Our target is a DUF2846 domain-containing protein, with this sequence: MTGEARLTVDRIHHYRDTVRAYQVRVDGHRVGRVKDDKSETFEIKPGIHEVRVRLMWLQSPPVELRVEAGDEVLLRTGPNGGITQAWRIYLAPHTAMFLEAVNSDS

We start from this 90-residue minibinder: SERRRRLVALYGPDFERAAQAARTDPEAFYRIMRRLERASDPLIAFAASTLSEAYAVLLSDDDPELSPGERQSDRNFFGDFVLEFFNFVV

The two are predicted to dock like this:
């Protein structure tokens, strides 16, 4: 494990999407899934990576990560928007979920 | 409006066929979408292009943990979405 970093994806609780897990993809490859109100941790190699979550035809925008061996990165994900942003499912499904890095001092 | 009714009458059957095709026959779905992308009405062309891109994302899912039944269920949901999307944009 000395040569890898750890990526944790924390999915918030939300009524939308509750019956399905989000697929977590790193560099275009599925590394696992995360269910509503759960966290999952994956090992990734040092370097630059692109992370997305996906549910059926819905996606998040990508997040770019730069990690070194031993790093730990936490991302948070969930449905993007409330009633006023329901249009995203129809007009911008690639932004249907959010995916964002968690800042330790925020 | 009369324009909305005209679009529904003219293109509604195509979107109904596309919804059914999405469930079981991706080639037929795309054949319908390609024809609709050439429609003179910009809302219809937009709808066809958007649905084609979304369907491609769905079909690209190579998750080995999805069963054939779950994949079929996802395609059924997309079929429903085709009609909901059409109604939303017109």
């Amino acid at each position: 494990m000395t040569g890898e970093a750890r990526l944790t994806v924390d999915r918030i609780h939300h009524y939308r999407d509750t019956v399905r897990a989000y697929q977590v993809r790193v560099d275009g490859h599925r590394v696992g899934r995360v269910k509503d109100d759960k966290s999952e941790t994956f090992e990734i190699k040092p370097g630059i990576h692109e992370v997305r979550v996906r549910l059926m035809w819905l996606q998040s925008p990508p997040v770019e990560l730069r990690v070194e061996a031993g790093d730990e990165v936490l991302l948070r994900t969930g449905p993007n928007g409330g009633i006023t942003q329901a249009w995203r499912i129809y007009l911008a499904p690639h932004t249907a979920m959010f995916l964002e890095a968690v800042n330790s001092d925020s | 409006s009369e324009r909305r009714r005209r679009l529904v009458a003219l293109y509604g059957p195509d979107f109904e066929r596309a919804a059914q095709a999405a469930r079981t026959d991706p080639e037929a779905f795309y054949r319908i979408m390609r024809r609709l992308e050439r429609a003179s009405d910009p809302l219809i062309a937009f709808a066809a292009s958007t649905l084609s891109e979304a369907y491609a994302v769905l079909l690209s899912d190579d998750d080995p943990e999805l069963s054939p039944g779950e994949r079929q269920s996802d395609r059924n949901f997309f079929g429903d979405f085709v009609l909901e999307f059409f109604n939303f944009v017109v």

Every structure and outcome here is a computed prediction, and none comes from a measurement at the bench.

We begin with P64V. With the starting design as our parent sequence and baseline, this mutation leaves predicted affinity for the target where it was. The binder's Pro64 sits in the loop between helices 3 and 4 and rests against the target's Arg30. Valine finds no lasting partner there, and the binder's Val57 also loses touch with the target's Gln59. Neither contact seems to count for much in this setting, and we keep proline.

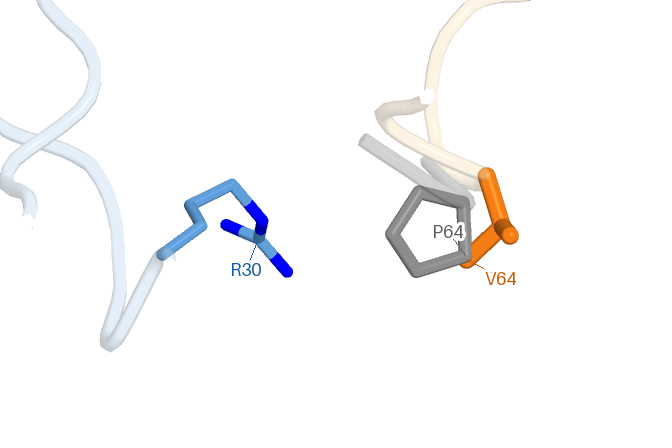
P64V is shown beside the target's Arg30, with the old side chain in gray, the new one in orange and target residues in blue. Dashes in these pictures mark polar contacts in a single prediction; the description keeps to bonds found in a majority of the models.

Carrying F81Y, the binder is predicted to form a stronger interaction with the target than the parent sequence does. Phe81, on the binder's helix 4, lies against the target's Trp57, Ile89 and Tyr90. Tyrosine keeps that packing and adds a hydrogen bond to the backbone of Ile89, while the binder's Thr50 comes into contact with the target's Pro93. The side chains differ only by a hydroxyl, so the likely explanation is that the ring still fits the hydrophobic surface and the hydroxyl now fastens it to the target's main chain. F81Y becomes part of the parent sequence.

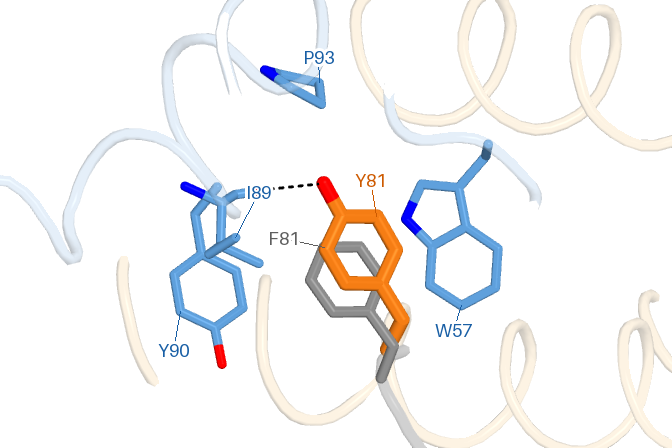
Here is F81Y with the target's Trp57, Ile89, Tyr90 and Pro93.

The E84G variant's predicted affinity stays about level with that of the parent sequence. One turn farther along helix 4, the binder's Glu84 leans on the target's Tyr90 and hydrogen bonds to it, whereas glycine only grazes that ring. We can infer that this hydrogen bond adds little, perhaps because water serves both partners about as well. The parent sequence keeps its glutamate.

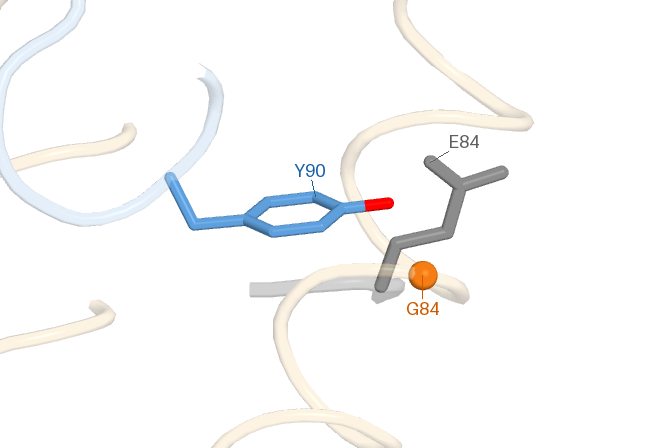
E84G appears next to the target's Tyr90.

S60D in the binder, when compared with the parent sequence, produces equivalent predicted binding. Ser60 is at the end of the binder's helix 3 and, in this parent sequence, only brushes the target's Arg54. You might expect an aspartate to pair with that arginine, but it settles into no regular contact with the target. Placing opposite charges near each other does not guarantee a salt bridge, and we stay with serine.

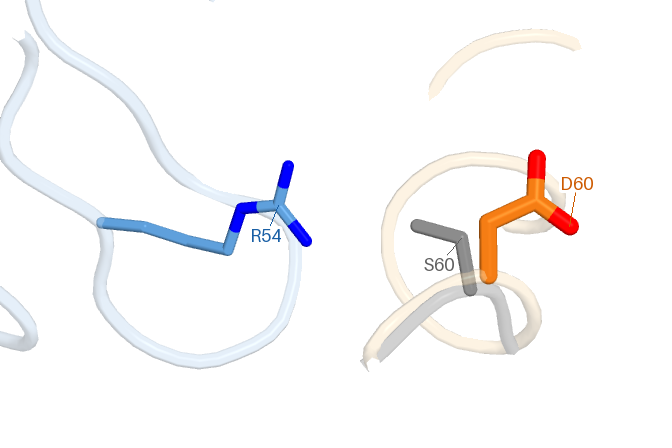
This view shows S60D and the target's Arg54.

As far as binding the target goes, F78V is predicted to be detrimental. The binder's Phe78, on helix 4, presses against the target's Trp57. Valine still reaches the tryptophan, but the binder's Leu58 no longer does. That suggests the large ring both covers Trp57 and helps hold the neighboring side chains around it, which a short, branched residue does less well. Phe78 stays.

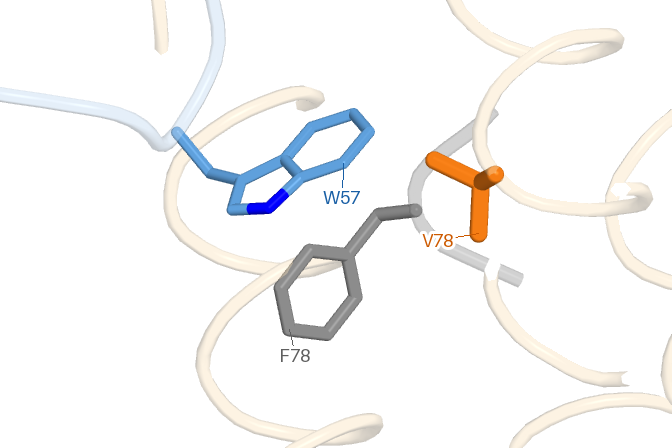
F78V is drawn with the target's Trp57.

With the parent sequence as the baseline, F77G raises predicted affinity for the target. The binder's Phe77, also on helix 4, contacts the target's Met56 and Trp57, and glycine retains only a glancing touch on Trp57. Meanwhile, in the binder's loop, Asp63 gains packing against the target's Gln23, and Glu65 against the target's Arg33. One reading is that removing the bulky ring lets the binder seat itself more comfortably, although the contacts do not establish that. Notice how differently two adjacent phenylalanines respond to being cut back. We carry F77G forward along with F81Y.

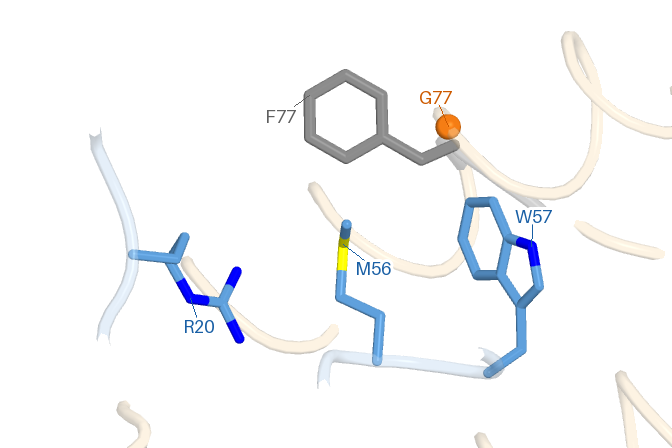
We see F77G with the target's Arg20, Met56 and Trp57.

Carrying D61Y, the binder forms a modelled interaction that is weaker than that of the parent sequence. Asp61, in the binder's loop, hydrogen bonds to the target's Gln23. Tyrosine trades that bond for packing against the target's Gln23, Arg54 and Met56. Farther along the loop, the binder's Asp63 stops packing against the target's Gln23 and Arg30, and the binder's Glu65 loses its salt bridge to Arg30. The ring apparently disturbs a polar network that is worth more than the surface it adds, so we keep aspartate.

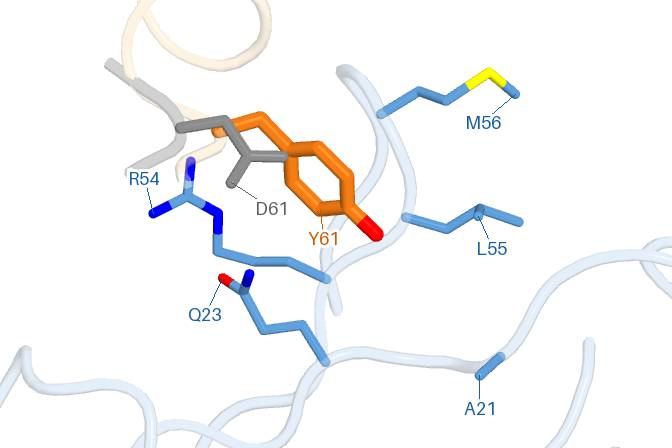
D61Y is shown among target residues including Gln23, Arg54 and Met56.

The Y81F variant's predicted affinity sinks far below that of the parent sequence. This mutation restores the original residue on helix 4, now with Gly77 in the binder. Phenylalanine still lies against the target's Trp57, Ile89 and Tyr90, but the hydrogen bond to the Ile89 backbone is gone. We have now seen this exchange in both directions, and both point to the hydroxyl as the source of tyrosine's advantage. Tyr81 is retained.

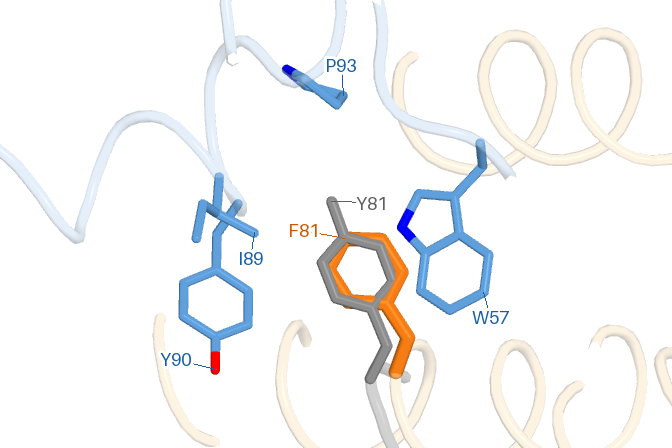
Y81F appears with the target's Trp57, Ile89, Tyr90 and Pro93.

Y81V in the binder, when compared with the parent sequence, produces much looser predicted binding. Valine has neither the ring that meets the target's Trp57, Ile89 and Tyr90 nor the hydroxyl that reaches the backbone. The variant cannot be placed on the target with any certainty, so we cannot say what valine touches. The result fits the idea that the binder's Tyr81 anchors the interface, and the parent sequence is unchanged.

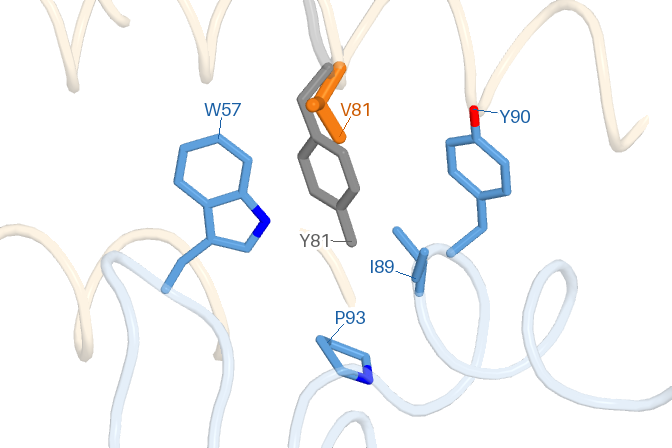
Y81V appears with the target's Trp57, Ile89, Tyr90 and Pro93.

As far as binding the target goes, L58W is predicted to be strongly detrimental. Leu58, on the binder's helix 3, nestles against the target's Met56 and Trp57. Tryptophan touches the same residues, but the salt bridge between the binder's Asp62 and the target's Arg25 disappears. Plausibly the indole is too large for a space that suits leucine and displaces the nearby loop, though the lost bridge may not explain the whole drop. We keep leucine.

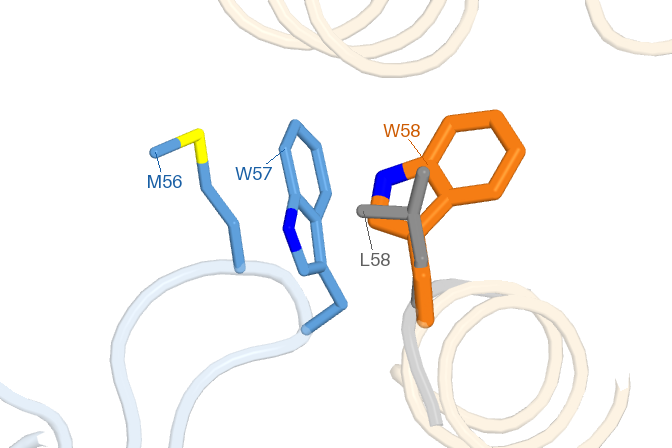
Here is L58W with the target's Met56 and Trp57.

With the parent sequence as the baseline, D62L lowers computed affinity for the target. This time the binder's loop residue Asp62 is itself replaced, and its salt bridge to the target's Arg25 goes with it. Leucine has a similar branched shape but no charge, and it makes no consistent contact. The binder's Asp63 also slips away from the target's Gln23. The negative charge seems to be what matters at position 62, and aspartate stays.

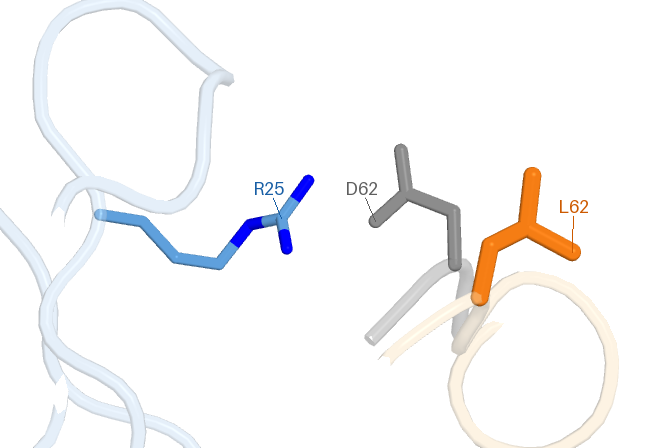
D62L is drawn beside the target's Arg25.

Carrying F85V, the binder is expected to interact with the target more strongly than the parent sequence does. Phe85, on the binder's helix 4, rests on the target's Tyr90, and valine does the same. Elsewhere we see only losses: the binder's Asp63 leaves the target's Gln23, and the binder's Glu84 gives up its hydrogen bond to Tyr90. These contacts do not explain the improvement, although a smaller side chain may fit more easily beside that ring. F85V joins F77G and F81Y in the parent sequence.

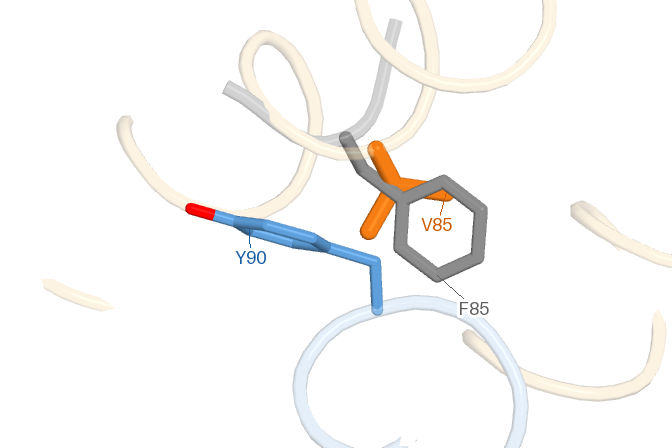
This view shows F85V and the target's Tyr90.

The V89L variant's affinity is predicted to stay level with that of the parent sequence. The binder's Val89, near the end of helix 4, only just reaches the target's Leu91. The longer leucine makes proper hydrophobic contact with it, yet brings no clear benefit, perhaps because this spot lies at the edge of the interface. We leave valine in place.

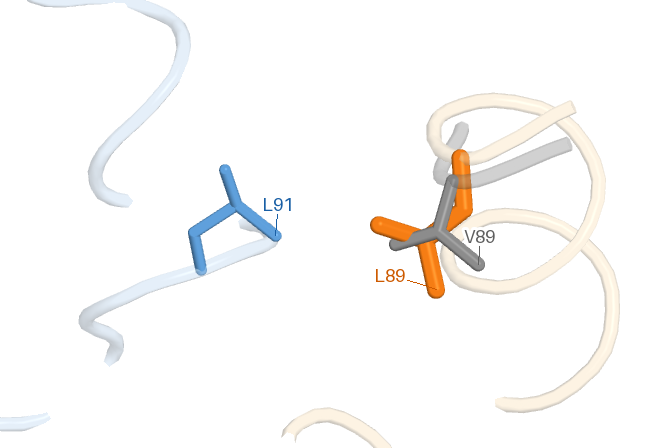
V89L is shown next to the target's Leu91.

E65W in the binder, when compared with the parent sequence, produces equivalent modelled binding. Glu65, in the binder's loop, forms a salt bridge with the target's Arg33. Tryptophan gives that up and merely skims the target's Arg30. Compare this with the binder's Asp62, whose replacement carries a cost: salt bridges in the same loop appear to differ in value. The mutation is not carried forward.

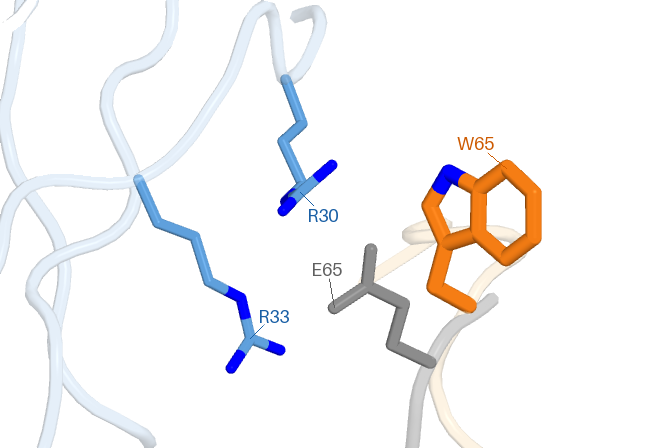
We see E65W with the target's Arg30 and Arg33.

As far as binding the target goes, D63E is predicted to be neutral. The binder's loop residue Asp63 lies along the target's Arg30 and forms a salt bridge with it. Glutamate, one methylene longer, preserves both interactions, and the binder's Pro64 now meets Arg30 as well. A loop and a flexible arginine can presumably absorb the extra length. The parent sequence keeps aspartate.

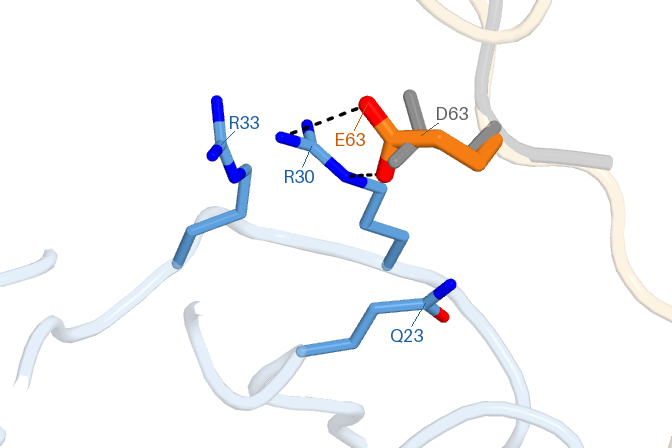
Here is D63E with the target's Gln23, Arg30 and Arg33.

With the parent sequence as the baseline, L66V leaves predicted affinity for the target unchanged. Leu66, in the binder's loop, has only a faint contact with the target's Arg20, and valine has a similarly faint one with the target's Arg33. Neither side chain really engages the target, which likely explains the indifference. Leucine stays.

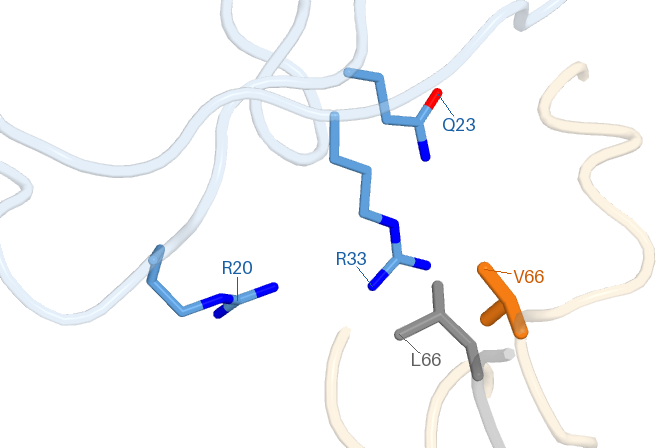
L66V is drawn with the target's Arg20, Gln23 and Arg33.

The best design overall is therefore F77G+F81Y+F85V, with this sequence: SERRRRLVALYGPDFERAAQAARTDPEAFYRIMRRLERASDPLIAFAASTLSEAYAVLLSDDDPELSPGERQSDRNGFGDYVLEVFNFVV

It is predicted to bind far better than the starting design, and its interface is modelled with confidence.

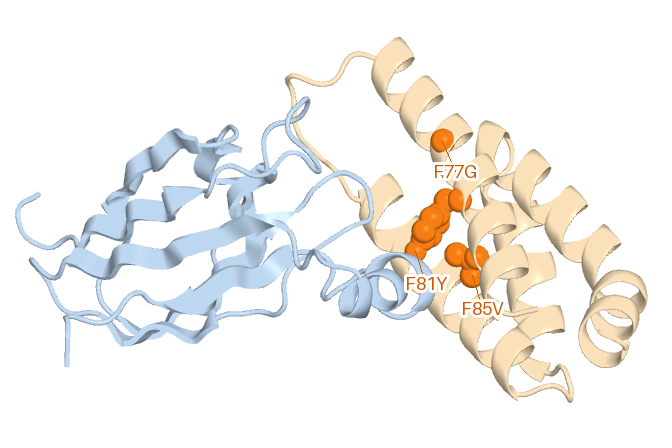
The whole final complex is shown with the target in pale blue, the binder in pale orange and the side chains that differ from the start as orange spheres.

So what does this target want from a binder? The predictions favor a well-fitted hydrophobic face over the target's Met56, Trp57, Ile89, Tyr90 and Leu91. Above all, they favor tyrosine at binder position 81, with a ring for packing and a hydroxyl for the target's Ile89 backbone. Around the target's Trp57, they favor the binder's aromatic Phe78 and medium-sized Leu58. The binder's Ala54 and Val57 also line that tryptophan, and its Phe46, Thr50 and Phe88 cover the target's Leu91, although no variant tests these positions. At binder positions 77 and 85, glycine and valine, respectively, are preferred to phenylalanine.

Beside that face, the predictions favor an acidic binder loop, especially Asp61 for the target's Gln23 and Asp62 for the target's Arg25. Either acid serves at binder position 63, and positions 60, 64, 65, 66, 84 and 89 each tolerate the one mutation tried. What the predictions tell us to avoid is taking the hydroxyl or ring from binder position 81, shrinking 78, putting a bulky aromatic at 58 or 61, and removing the charge at 62.